The target is a PTS EIIA type-2 domain-containing protein from Companilactobacillus.

Target sequence: MSIWQKISDFLTPDSSRPTNDPNVTRQDQMSDFSQVLDVKNIVVDVQVKSRNELLKYLATLAYANDSKVDIEALYGKYLVRESDASTDVGAGVAMPHAQDESVSKLTMLVVKLAQPIEWEKGVEVQTVISLVIPDPEKNYAHVPYMSSIARLLLKKGFVPALNRASTPEKISKLFI

Starting minibinder: GGKPSPADYKYWARFHARFMVRNLRIARNRWKSGELSREEFAEISADMLGYVRPDLKELPEYDADYAEIFQ

Here is the predicted structure of the unmutated complex.
Amino acid sequence: MSIWQKISDFLTPDSSRPTNDPNVTRQDQMSDFSQVLDVKNIVVDVQVKSRNELLKYLATLAYANDSKVDIEALYGKYLVRESDASTDVGAGVAMPHAQDESVSKLTMLVVKLAQPIEWEKGVEVQTVISLVIPDPEKNYAHVPYMSSIARLLLKKGFVPALNRASTPEKISKLFI
Amino acid sequence: GGKPSPADYKYWARFHARFMVRNLRIARNRWKSGELSREEFAEISADMLGYVRPDLKELPEYDADYAEIFQ
């Protein structure tokens, strides 16, 4: 029995359950990014010297748009998340994300660096797409957004268009 | 960069799989703590897993994580 059949059996012991069957894919559904991505949270030409400096900048940007954010706590959560497994997703893009109780609402940030930085040994990043997540996020609303971003990154032409986009407004349009 | 290579695609698929495992484990822990019922955990998990493409399920290095989550 495959692991996926065992999971299906766990989740659906009764054939009367609703439409949330794990065997029914939702992979063509894209989240509405306008609910989480304000153009003010898209910043270009950011100068940082290291990954950790970039992660601190993300916490500061989150604070600028949510005055309840504890910058040091959120920065710490970015560090812990990154230490678990790198959020580098290839092609010069990383997807750092952090969940903290000081975060009031799910927020998406997009940062393009003035120069690439070393994200981990042998890996350079110049574009960052981040989710800032309340703790708890009871409805797991961040999951469909993260999945939608991952799908965008796999679309032909998306990463080249992201690399060419030089203003927050042009970048914002890539997520519509 | 240009189009993702097959290696780049698998790297992106691994990121997505790690993200899903992490969030499923958070939901499972809330079930075990009593914050979610088994039925609520099952519904949330089914919804999350609906976003996993079939080709992402071909990453067997995460089978042990899924087995641990859904035991």

All structures and changes in binding described here are computed predictions, with no measurement to confirm them.

## Trial 1: R53Q

What does R53Q do in a binder loop?

Prediction: Binding should stay about the same, so the starting sequence remains the working design. Arginine only grazes the target's Gln27, while glutamine hydrogen-bonds to both Gln27 and Arg151. These bonds may simply replace ones made with water.

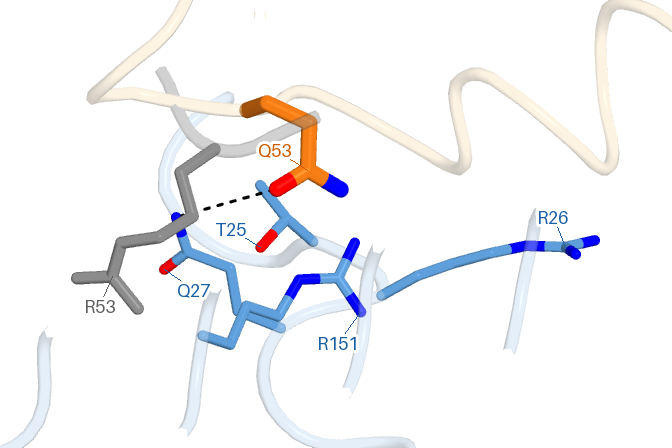
R53Q near target Gln27 and Arg151, with the old side chain in gray, the new one in orange and target residues in blue. In every panel, a dashed line is a polar contact in that particular model; some don't hold up in repeat predictions, and the text doesn't count them.

## Trial 2: I26H

How does I26H fare in the binder's first helix?

Prediction: This is expected to be a far stronger binder, and it becomes the working design. Isoleucine rests against the target's Tyr140; histidine keeps that contact and adds a hydrogen bond, so a polar ring seems well suited here. Nearby, binder Asn23 also meets Tyr140, while binder Arg30 and Glu35 engage target Lys138 through a backbone hydrogen bond and a salt bridge, respectively.

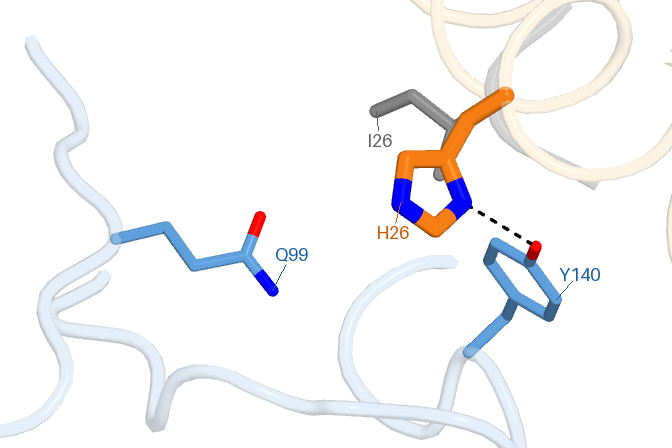
I26H beside target Gln99 and Tyr140.

## Trial 3: L56I

Does L56I, in the third helix, make a difference?

Prediction: No real change is expected, and leucine stays. Its faint contact with target Trp4 disappears with isoleucine, while binder Val52 moves against that ring.

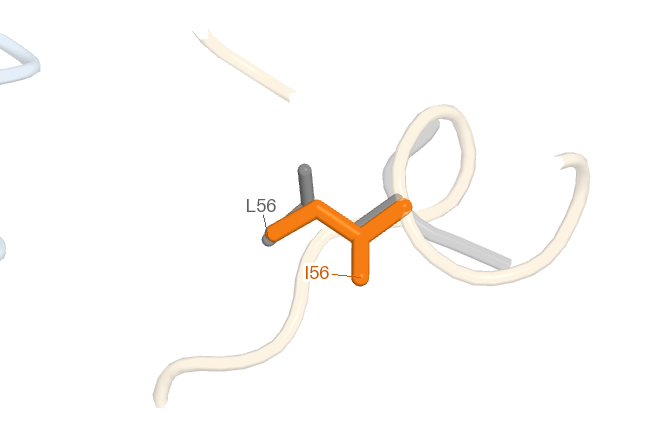
L56I, with no target residue close enough to draw.

## Trial 4: P4I

What about P4I in the binder's opening loop?

Prediction: The variant should bind about equally well and is set aside. Proline and isoleucine both offer a nonpolar surface to target Leu154, and an added contact between binder Arg53 and target Gln27 brings no evident benefit.

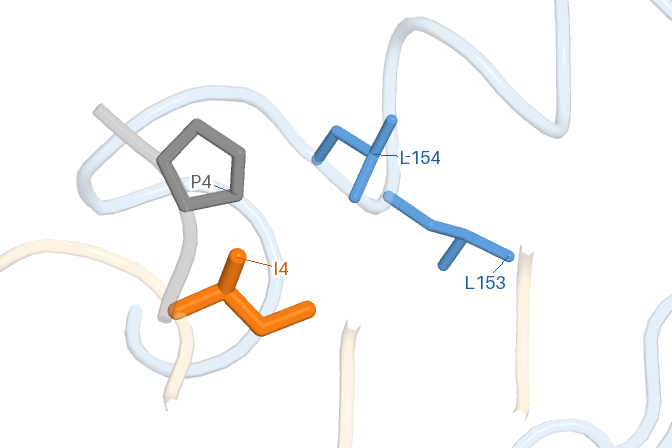
P4I next to target Leu153 and Leu154.

## Trial 5: N23W

What happens when N23W puts a large ring in the first helix?

Prediction: A weaker binder is expected, so asparagine stays. Both side chains touch the target's Tyr140, His142 and Val143, but tryptophan loses the hydrogen bond to His142. Its bulk may also displace neighbors: binder Phe15 and Phe19 lose target His97, and Phe15 loses target Met146 too.

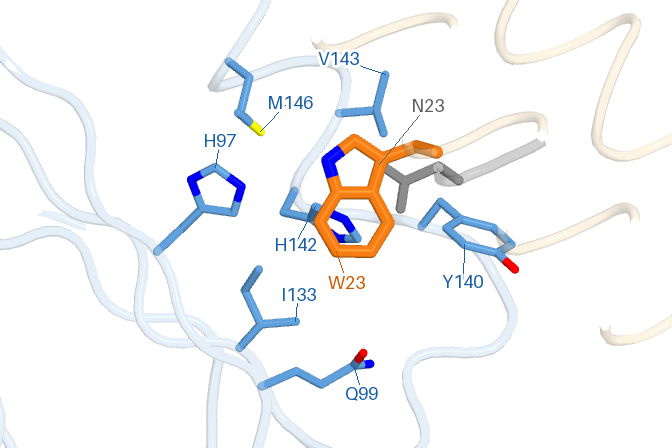
N23W among target His97, Tyr140, His142 and Val143.

## Trial 6: Y66L

How does the fourth helix respond to Y66L?

Prediction: The result is expected to be a stronger binder, and the mutation is kept. Like tyrosine, leucine sits against the target's Ile3, Trp4 and Ile7. Binder Arg53 and Leu56 now lean on Trp4 as well, suggesting that the smaller side chain lets this hydrophobic patch fit more closely.

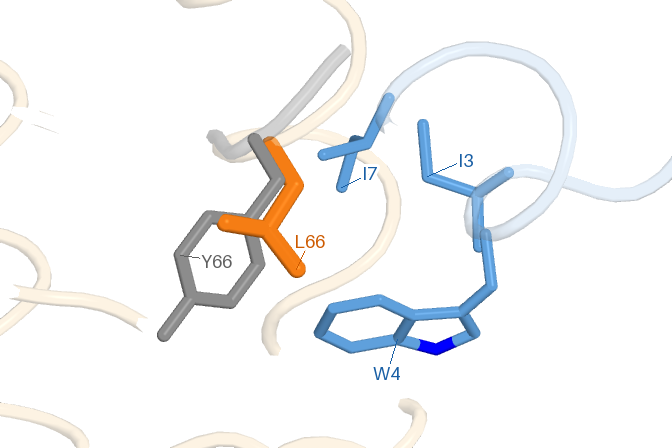
Y66L against target Ile3, Trp4 and Ile7.

## Trial 7: R30E

What follows from R30E, a charge reversal in the first helix?

Prediction: Binding is expected to weaken, and the working design keeps arginine. Glutamate still hydrogen-bonds to target Tyr140, but gives up arginine's contact with target Lys138 and the bond to its backbone. Reach and hydrogen-bond donation seem to matter more than complementing the lysine's charge.

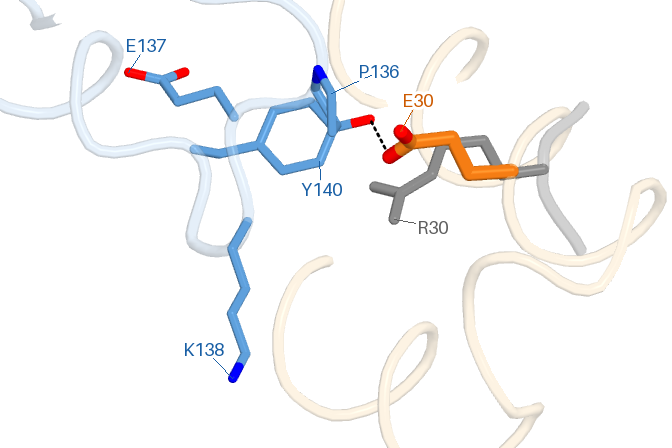
R30E near target Glu137, Lys138 and Tyr140.

## Trial 8: Y11K

What does Y11K do early in the first helix?

Prediction: It should give a stronger binder, and it joins the working design. Tyrosine hydrogen-bonds to the target's Asp88 and touches Val89 and Gly90. Lysine lies along Asp88 and Val89 and forms a salt bridge with the aspartate, a plausible source of the gain. Binder Trp12 also picks up target Ile149.

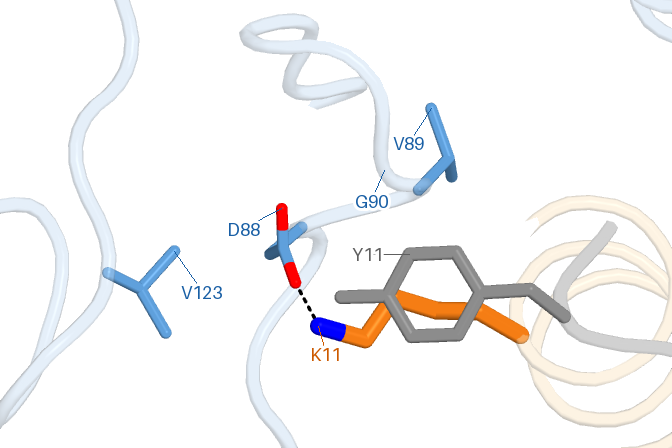
Y11K beside target Asp88, Val89 and Gly90.

## Trial 9: K3D/Y62F

How does K3D/Y62F, changing the opening loop and fourth helix, compare?

Prediction: The pair is expected to make a stronger binder, and both mutations carry forward. Binder Lys3 only skims the like-charged target Lys156, whereas aspartate contacts the target's Lys156 and Pro160 and hydrogen-bonds to its Gly157 backbone. Binder Tyr62 has no steady partner, but phenylalanine meets target Trp4.

Other contacts shift too: binder Tyr9 gains a bond to the target's Leu154 backbone, while binder Arg18 loses its salt bridge to target Asp84. Neither mutation can be credited alone.

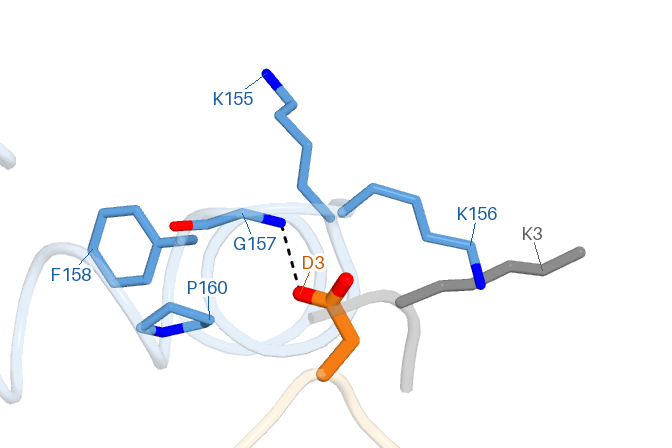
K3D near target Lys156, Gly157 and Pro160.

## Trial 10: F15N

What is the effect of F15N in the first helix?

Prediction: This variant is expected to be a far weaker binder and is dropped. Phenylalanine nestles among the target's Thr87, Val89, Met95, His97 and Met146. Asparagine retains only Val89 and adds a bond to the Asp88 backbone, probably leaving a largely nonpolar pocket underfilled. Binder Trp12 also loses target Val89, Ile149 and Leu153.

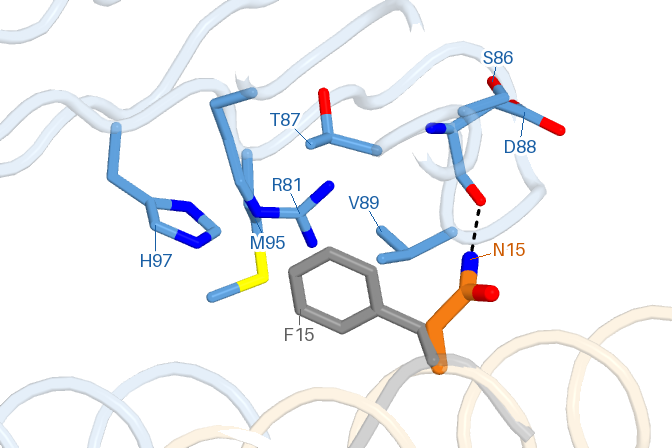
F15N among target Thr87, Asp88, Val89, Met95 and His97.

## Trial 11: W12L

And W12L, one helical turn away?

Prediction: A stronger binder is expected, so leucine enters the working design. It keeps tryptophan's contacts with target Val89, Ala150, Leu153 and Leu154, while giving up Met95, Met146 and Ile149. The smaller residue may help its surroundings settle, since binder Pro4, His16 and Arg53 gain target Ala91, Ala150 and Gln27, respectively.

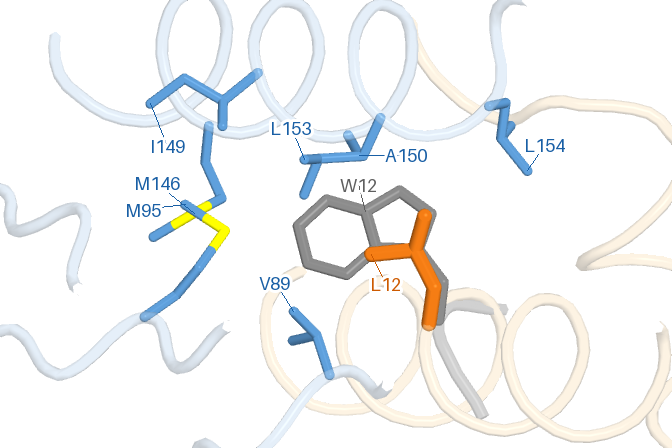
W12L among target Val89, Ala150, Leu153 and Leu154.

## Trial 12: G50A

Does adding a methyl group to the second helix with G50A matter?

Prediction: Expected binding is essentially unchanged, and glycine remains. Alanine preserves the backbone-to-backbone bond with target Arg26, adds another with Gln27 and touches Thr25 and Arg26. Binder Arg53 loses target Gln27, which may offset these gains.

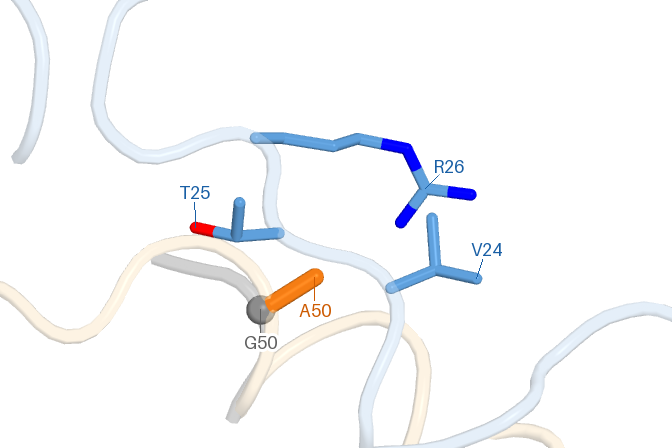
G50A alongside target Val24, Thr25 and Arg26.

## Trial 13: Y51Q

How does Y51Q fare at the next position?

Prediction: It should bind much like the working design, which keeps tyrosine. Both residues touch the target's Pro144 and Ser147, but glutamine trades contact with Arg26 for a hydrogen bond to Arg151. Binder Asp47 also loses its salt bridge to target Arg26, so gains and losses may cancel.

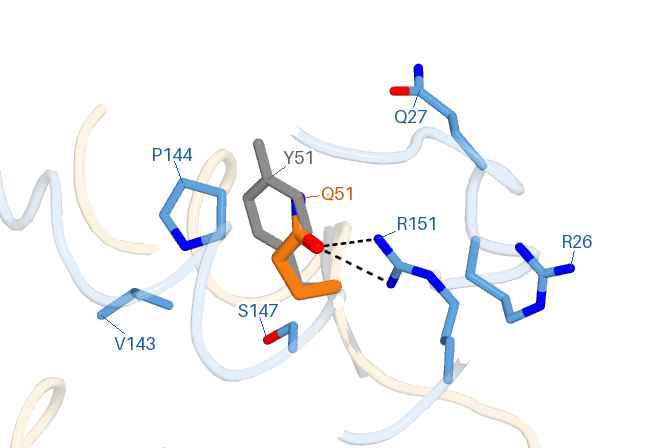
Y51Q near target Arg26, Pro144, Ser147 and Arg151.

## Trial 14: D63H

What does D63H change in the fourth helix?

Prediction: Neither a stronger nor a weaker binder is expected, and aspartate stays. Histidine still touches target Ile3 but lacks aspartate's hydrogen bond to Trp4, suggesting that this bond contributes little.

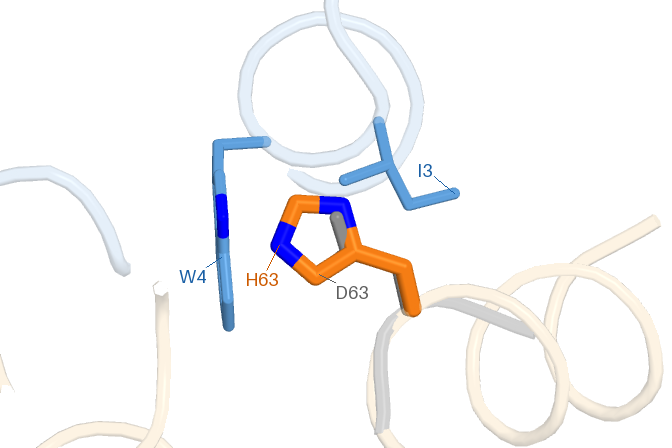
D63H beside target Ile3 and Trp4.

## Trial 15: K11L/F70V

What comes of K11L/F70V, in the first and fourth helices?

Prediction: Together they should give a weaker binder, so neither is kept. Leucine retains target Val89 but cannot form lysine's salt bridge with Asp88. Valine keeps phenylalanine's contacts with target Ile7 and Phe10 and adds target Leu11, while binder Phe62 and Asp63 lose their links to target Trp4. The missing salt bridge is a plausible cause, though the pair leaves that unresolved.

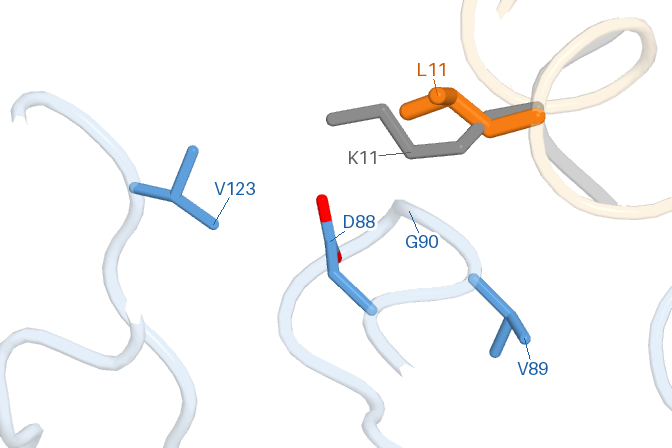
K11L next to target Asp88 and Val89.

## Trial 16: A46Q/P54A

Does A46Q/P54A, in the second and third helices, shift the balance?

Prediction: Binding should be about level, and the pair is left out. Glutamine firms up a marginal contact with target Leu11, but binder Ala42 loses that same partner. Replacing the proline removes only a glancing touch on target Gln27.

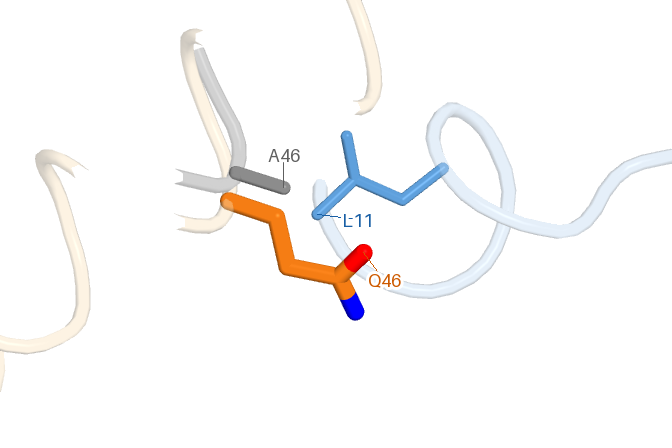
A46Q beside target Leu11.

## Trial 17: D47G

What happens when D47G removes a side chain from the second helix?

Prediction: A comparable binder is expected, and the working design stands. Aspartate holds target Arg26 through a salt bridge and a backbone hydrogen bond, whereas glycine merely brushes target Asn20 and Arg26. A new backbone bond from binder Glu43 to Asn20 may partly compensate.

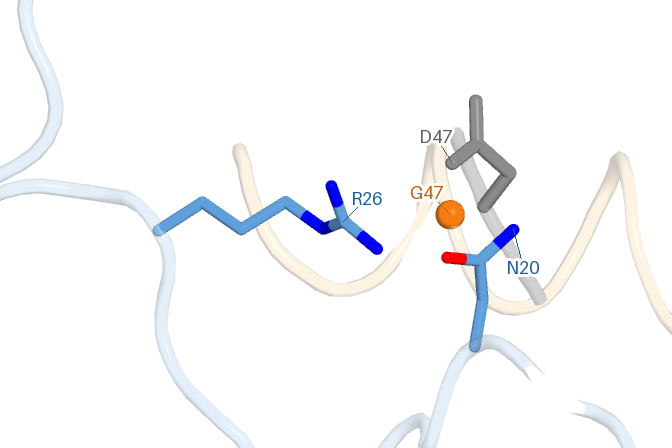
D47G near target Asn20 and Arg26.

## What this target wants

The best design of the series carries K3D/Y11K/W12L/I26H/Y62F/Y66L. It is expected to be a far stronger binder than the start, and its interface is modelled with confidence.

Final sequence: GGDPSPADYKKLARFHARFMVRNLRHARNRWKSGELSREEFAEISADMLGYVRPDLKELPEFDADLAEIFQ

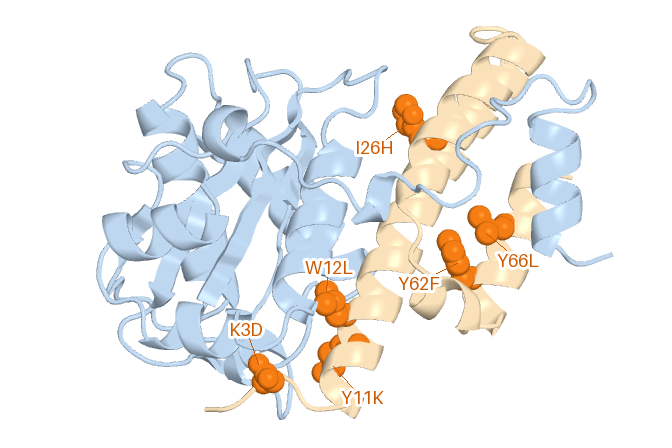
The whole final complex, with the target in pale blue, the binder in pale orange and side chains that differ from the start as orange spheres.

The predictions favor a first helix with a nonpolar center. Binder Phe15 and Phe19 cover the target's His97 and Met146, and leucine suits position 12 better than tryptophan. Polar partners flank this center: binder Lys11 for target Asp88, a compact Asn23 for target His142, and His26 and Arg30 for the target loop bearing Lys138 and Tyr140.

The target's Ile3, Trp4, Ile7 and Phe10 form another hydrophobic patch, where leucine is favored over tyrosine at binder position 66. Binder Phe62 on this patch and Asp3 near target Lys156 are favored as a pair.

The predictions argue against a small polar residue at binder position 15, a bulky ring at 23, an acid at 30 and the K11L/F70V combination. The mutations tried at 4, 46, 47, 50, 51, 53, 54, 56 and 63 make little predicted difference, even when they add hydrogen bonds.